# A nanobody against a bacterial DUF6883 domain

How can a small binder cover a surface that mixes oily and charged groups? The target, a bacterial DUF6883 domain-containing protein, presents helices and strands where leucines, isoleucines and tyrosines lie among lysines, arginine and aspartate. A binder must bury nonpolar surface without leaving those charges short of partners.

Target sequence: MKIPNDSLAYIPPGKLTAHLLSETHSVGKSKAKLFRSIGYNELNISLLKEGLLSIAHNEEILDAQSSEHGVKYLVEGLLQTPAGGTLKIRTIWIIDKGQDRPRFVTAYPV

Starting nanobody: QVQLQESGGGLVQAGGSLRLSCAASGSSRSIAAMGWYRQAPGKQREFVAISASSGTYYAGSVKGRFTISRDNAKNTVYLQMNSLEPEDTAVYYCNVAVRFNEYWGQGTQVTVSA

Modelled complex:
């Protein structure tokens, strides 16, 4: 079973730069050096976006969590990295209550 | 639900070695990836190393000097730190992700004196 409406999955504008590639982000989660070390940057960020969306479109749900705010879905897949090789990554998507499009929340390597 | 306990920090002279440990408890599920971050005084927390099923990854500043390993039976990750430099002085934090949550340890201090 895939994420409901997987073809409608989206990544909010600026989410990747602010969350995954920002070296100046003030929260206690600095993933920027990891993603930059495998070759992602502002010039090729579309590759990261395409890879994350491909995972949402093509992979099956590994886990789901319901709440009063909506349903989160965990989907896992492979990214082809600009530095060469692959990274296995888990992605988290949410369908907010009253909405129908899966929205990207975060990702972490596995 | 998941609790992390770091240990192994301390004071060491430049060129020395330390081994950090982080034990994870409270999860009945296998933890797929465990990692280390560090925060020096006045700086943002930065990535150091991660052990994942797809491989191990290191920050450029520690590659070749630090080695991450894990004991899956104990849900414990280790960071062997060799050839330590004063610039490695920081609080080192263990990090894991399980399902939809991330968990952080309380940190262990590493101080490298000239």

Residues are numbered sequentially along each chain, not by an antibody scheme. All structures and outcomes here are computed, and none has been checked by experiment. Each trial edits the baseline, the best design so far.

## CDR3 and CDR2 beside the target's strands

Q: Binder A97, in CDR3, rests against target Y108. What does A97→G do?

A: Predicted affinity is higher, and the edit joins the baseline. Glycine only grazes target Y108, while binder A33 gains contact with target V110 and binder E46 loses its salt bridge to target K33. Removing the methyl group may let the binder settle differently.

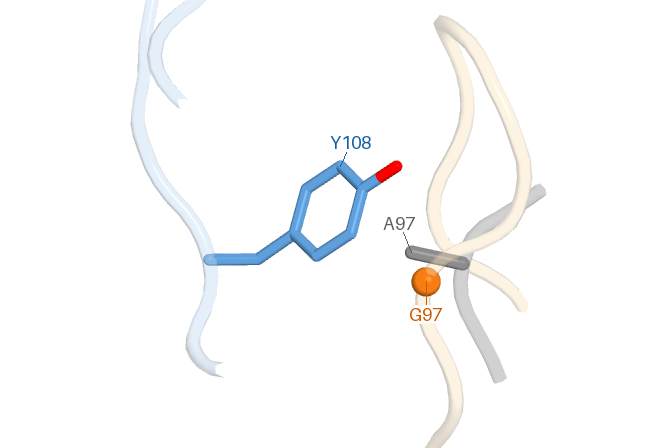
A97→G beside target Y108, with the old side chain gray, the new one orange and target residues blue. These views use one predicted model apiece and draw its polar contacts as dashes; some don't hold up in repeat predictions, and the text doesn't count them.

Q: In CDR2, A52 just brushes target V110. How does A52→F fare?

A: It ranks far worse and is dropped. No reliable bound arrangement emerges, so a lack of room for the ring is only a guess.

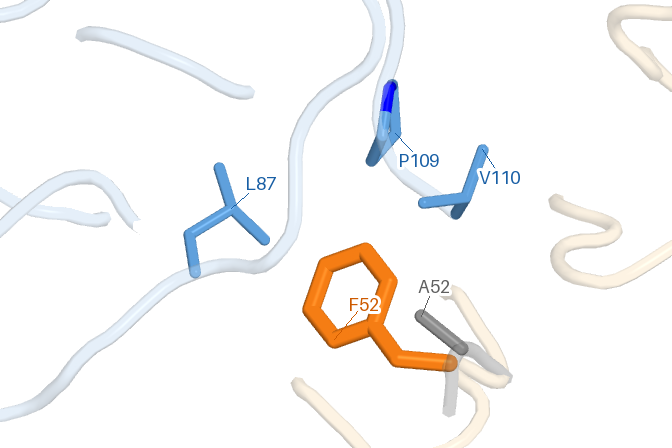
A52→F with target L87, P109 and V110.

Q: CDR3's F100 lies against target D63, A64, Q65, K72, Y73, L74 and I92. What follows from F100→L?

A: The variant is expected to be a much weaker binder and is discarded. Its placement is uncertain. Leucine is hydrophobic too, but probably cannot cover this patch as a flat ring does.

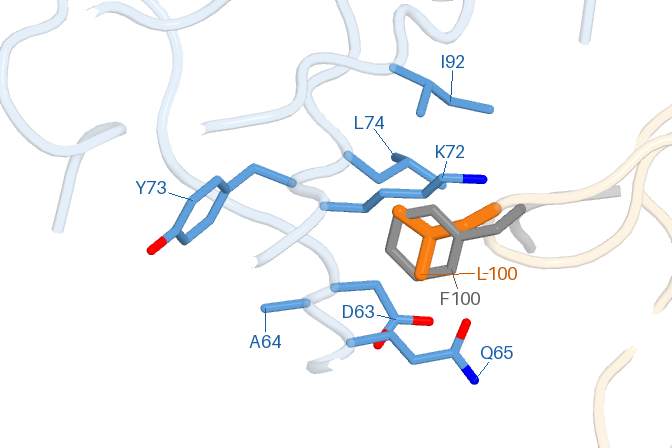
F100→L with target Q65, K72, L74 and I92.

Q: CDR2's S53 hydrogen-bonds to the backbone of target V110, and binder S54 lightly touches target T86, L87, K88 and V110. What about S53→P/S54→Q?

A: The pair is predicted to bind far worse and is not kept. The complex cannot be modelled with confidence. Proline lacks serine's hydroxyl and backbone NH, which could cost those bonds, but either edit may be responsible.

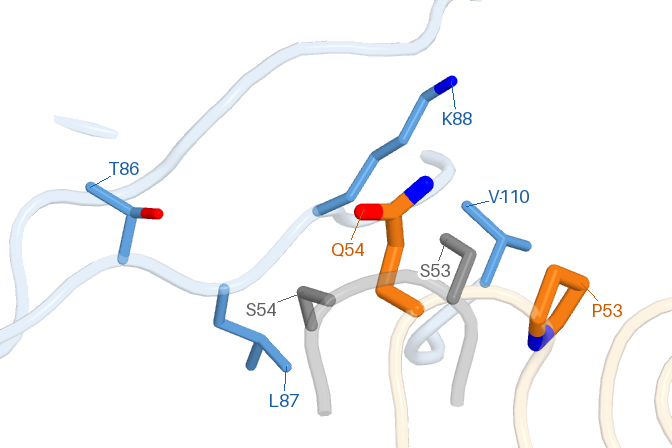
S53→P/S54→Q with target T86, L87, K88 and V110.

Q: Binder I50, also in CDR2, sits against target P109. What is the effect of I50→N?

A: Predicted affinity is much lower, so isoleucine stays. No dependable structure results, though a polar amide is plausibly a poor partner for a nonpolar proline ring.

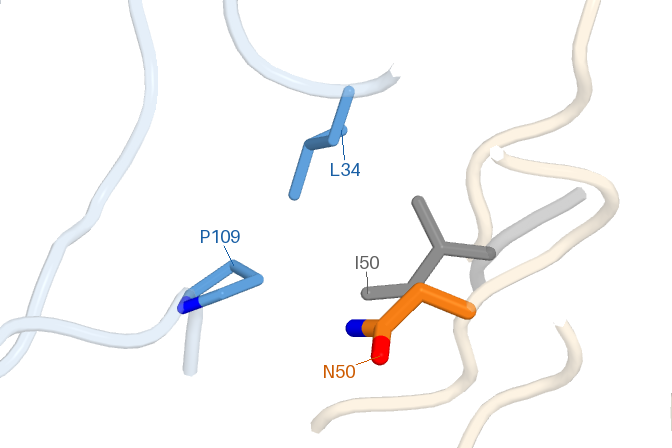
I50→N with target L34 and P109.

## CDR1 and CDR3 around target Y108

Q: CDR1's A32 contacts target V110, while CDR3's R99 forms a salt bridge with target D63 and a backbone hydrogen bond to target Y108. What comes of A32→G/R99→G?

A: This design ranks better, and both edits enter the baseline. Binder G99 loses the salt bridge but keeps the backbone bond, and G32 skims target R90, P109 and V110. Binder S30 now hydrogen-bonds to target R90, and binder A33 makes a backbone-to-backbone bond with target P109. These gains may outweigh the lost charge pair, although neither edit can be credited alone.

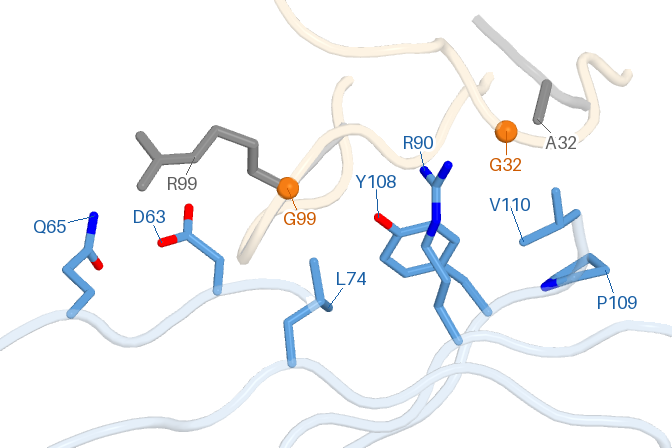
A32→G/R99→G with target D63, R90, Y108 and V110.

Q: E102 in CDR3 forms a salt bridge with target K31 and leans on target Y108. How does E102→A compare?

A: It is expected to reduce affinity sharply and is set aside. Alanine makes no lasting contact with the target. Glutamate apparently serves twice, pairing its charge with the lysine and laying its side chain against the ring.

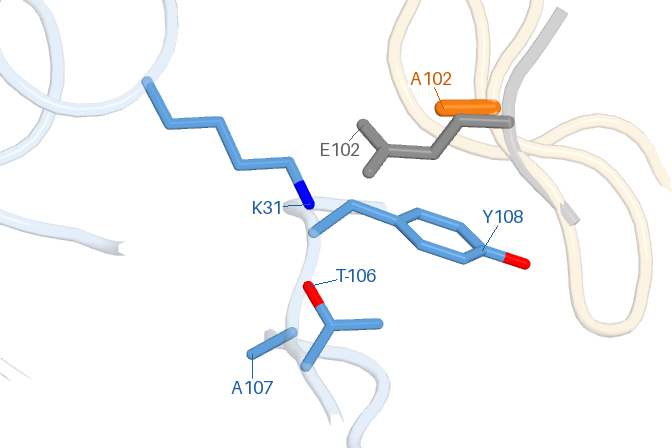
E102→A with target K31, T106 and Y108.

Q: CDR1's I31 grazes target R90, and binder F100 covers the strand patch around target L74. What happens with I31→L/F100→I?

A: The design is predicted to bind worse, leaving the baseline unchanged. Binder L31 still grazes target R90, but I100 reaches only target Q65 and K72. The reduced coverage is a likely cause, though this trial does not isolate it.

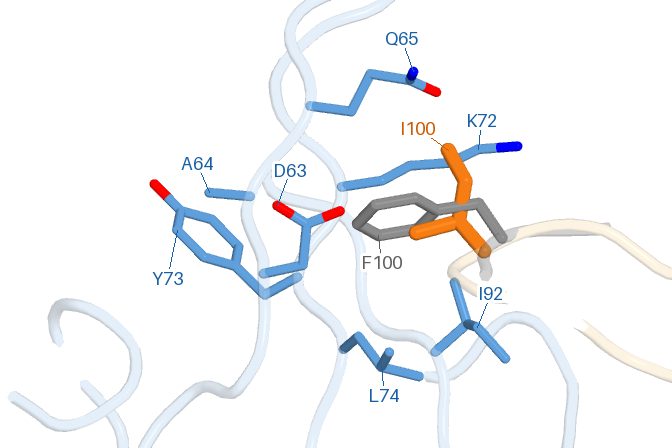
F100→I with target Q65, K72, L74 and I92.

Q: Binder G97 makes faint contact with target R90 and Y108. What does G97→R bring?

A: It ranks far worse, and glycine remains. Arginine meets target Y108 but puts a positive charge near target K31. Binder A33, F47 and I50 lose contact with target V110, L34 and P109, respectively. Bulk and repulsion may both disturb the fit.

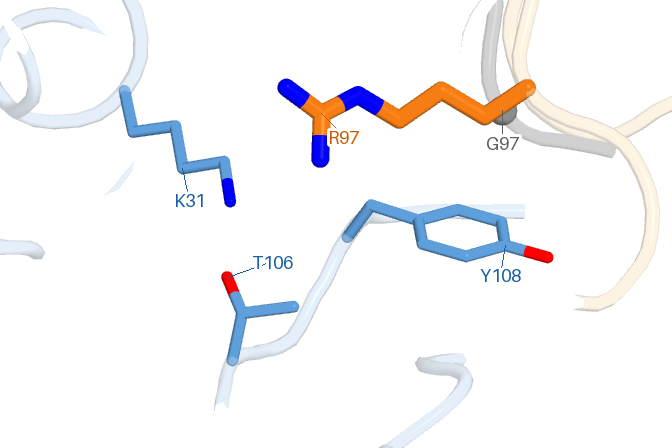
G97→R with target K31, T106 and Y108.

Q: CDR1's A33 lies against target P109 and V110 and bonds to the P109 backbone, while binder G97 skims target R90 and Y108. What about A33→G/G97→R?

A: Predicted affinity is far lower, and neither edit is kept. Binder G33 retains the backbone bond but loses the packing. Binder R97 again approaches target K31, and binder E102 loses its contacts with target K31 and Y108. Since G97→R alone also ranks far worse, the share of A33→G is unclear.

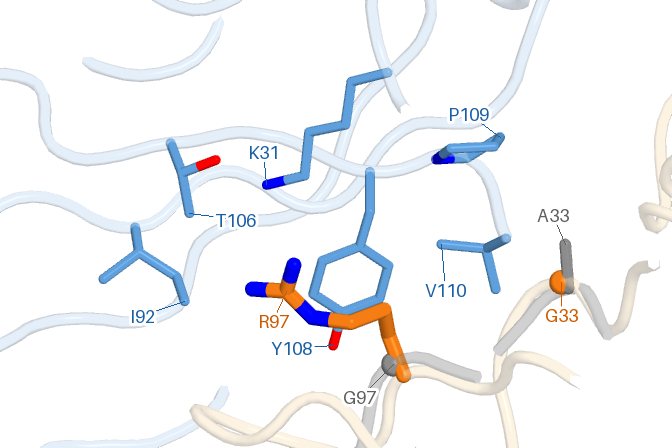
A33→G/G97→R with target K31, Y108, P109 and V110.

Q: Binder F100 spans the target's strands from D63 to I92. How does F100→V fare?

A: It is expected to be a weaker binder and is passed over. Valine touches target Q65, K72 and I92 but misses the rest of the patch. A new hydrogen bond from binder E102 to target T106 seems insufficient compensation.

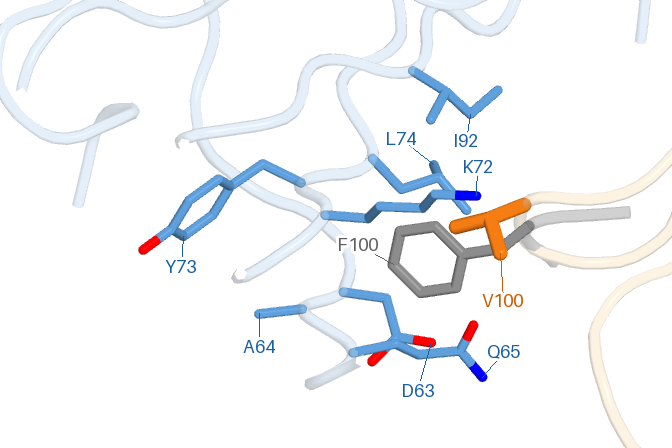
F100→V with target Q65, K72, L74 and I92.

Q: What does F100→I do alone, replacing the ring that lies on this same patch?

A: It ranks far worse and is rejected. Isoleucine contacts only target Q65 and K72, again suggesting inadequate coverage. The contacts do not explain why the drop is larger than with I31→L present.

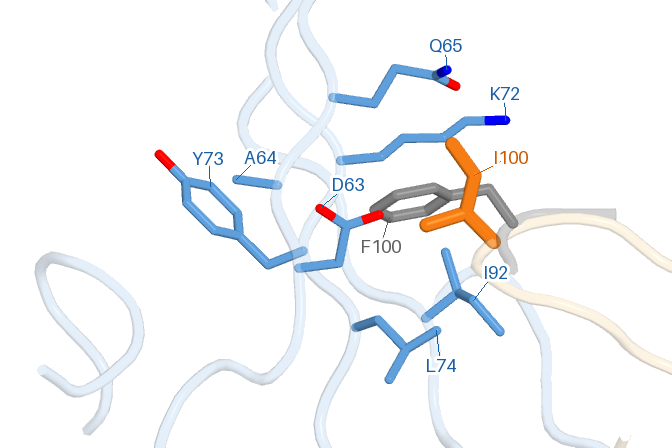
F100→I alone, with target Q65, K72, L74 and I92.

Q: CDR3's N101 only brushes target Y108. What is the result of N101→D?

A: Predicted affinity is about the same, so the baseline keeps asparagine. Aspartate makes similarly faint contact and finds no charged partner. Binder framework residues gain contacts with target K29 and S30, with no evident benefit.

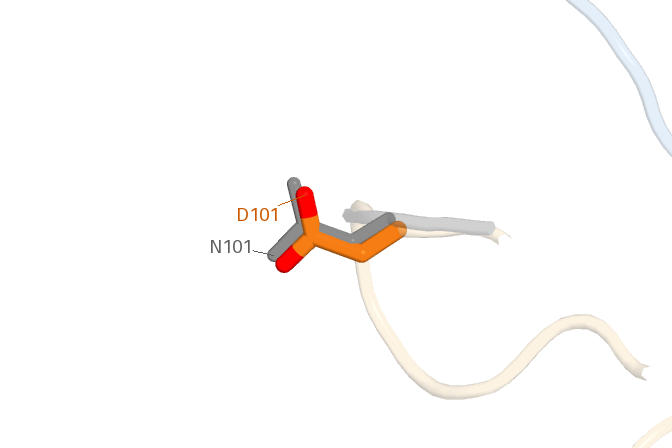
N101→D, with no target residue near enough to be drawn.

## CDR2 at the helix face and CDR3 at the strands

Q: In the baseline, CDR2's Y57 rests on target I38. What does Y57→I change?

A: The edit is expected to enhance affinity and is carried forward. Isoleucine contacts both target L34 and I38. A branched aliphatic side chain probably nests against these helix residues better than a large ring with a polar tip.

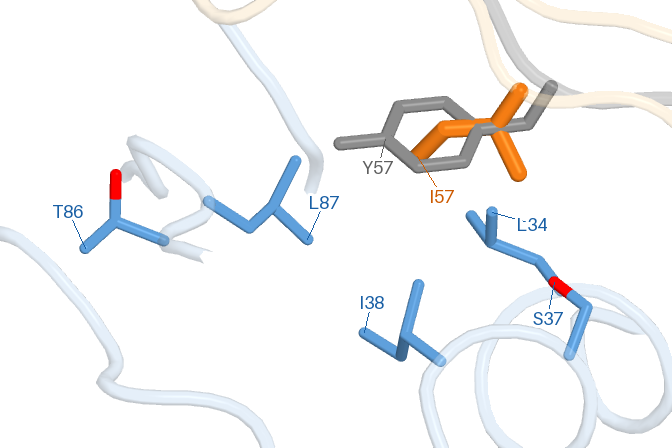
Y57→I with target L34, S37, I38 and L87.

Q: Binder G97 still grazes target R90 and Y108. What happens with the reversal G97→A?

A: It is predicted to bind worse, so glycine stays. Alanine regains contact with target Y108, but binder S30 loses its hydrogen bonds to target R90, and binder S54 shifts its bond from the backbone of target T86 to that of K88. Even a methyl group here seems to alter how other loops sit.

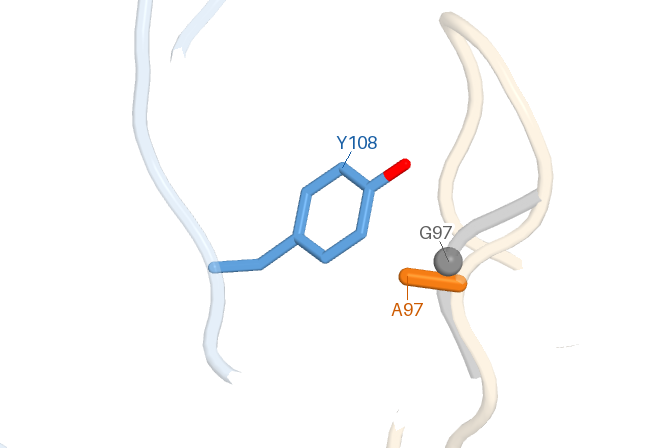
G97→A beside target Y108.

Q: Binder F100 still covers the patch that includes target K72, Y73 and L74. What follows from F100→G?

A: The variant is expected to be a far weaker binder and is discarded. It has no trustworthy bound position, consistent with the loss of an anchoring side chain.

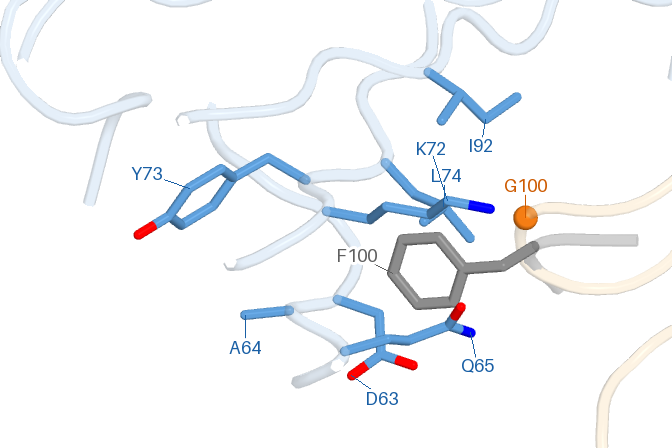
F100→G with target Q65, K72, L74 and I92.

Q: Binder G99 hydrogen-bonds through its backbone to target Y108. How does G99→L compare?

A: It ranks about the same, and the baseline retains glycine. The backbone bond persists, while binder S30 loses a hydrogen bond to target R90. Small size does not appear essential at position 99.

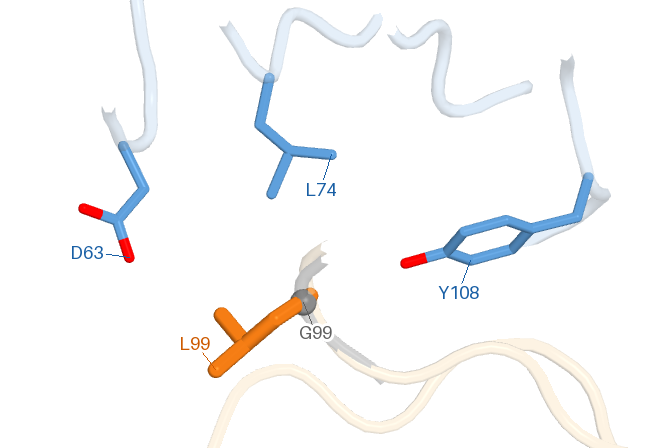
G99→L with target D63, L74 and Y108.

## The whole interface

The best design carries A32→G/Y57→I/A97→G/R99→G. It is predicted to bind far better than the start, with moderate confidence in its modelled interface.

Final nanobody: QVQLQESGGGLVQAGGSLRLSCAASGSSRSIGAMGWYRQAPGKQREFVAISASSGTIYAGSVKGRFTISRDNAKNTVYLQMNSLEPEDTAVYYCNVGVGFNEYWGQGTQVTVSA

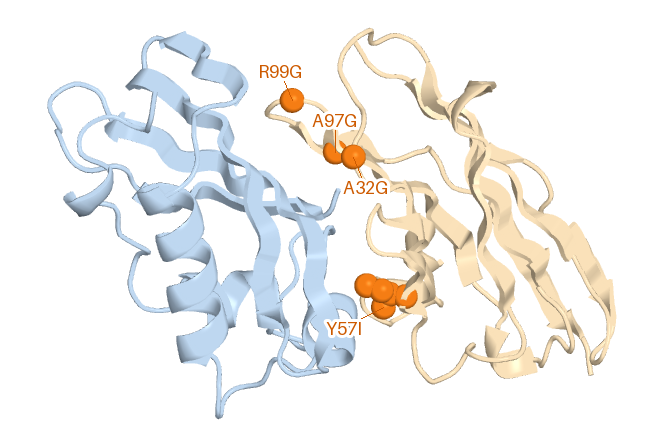
The final complex, with the target pale blue, the binder pale orange and side chains that differ from the start as orange spheres.

The predictions favor phenylalanine at binder position 100, covering the strand patch around target K72, L74 and I92. They favor glutamate at 102 opposite target K31, and isoleucines at 50 and 57 against target P109, L34 and I38. Glycine is preferred at 97, whereas 99 and 101 tolerate the alternatives tried.

Binder S30, A33, S53 and G99 supply modelled hydrogen bonds to target R90, P109, V110 and Y108, respectively. Binder R29 and E46 form salt bridges with target D63 and K33, though their importance is untested.

The predictions argue against replacing binder F100 with a smaller aliphatic residue or glycine, trimming E102 to alanine, or placing arginine at 97 near target K31. In CDR2, they disfavor asparagine at 50, phenylalanine at 52 and the pair S53→P/S54→Q.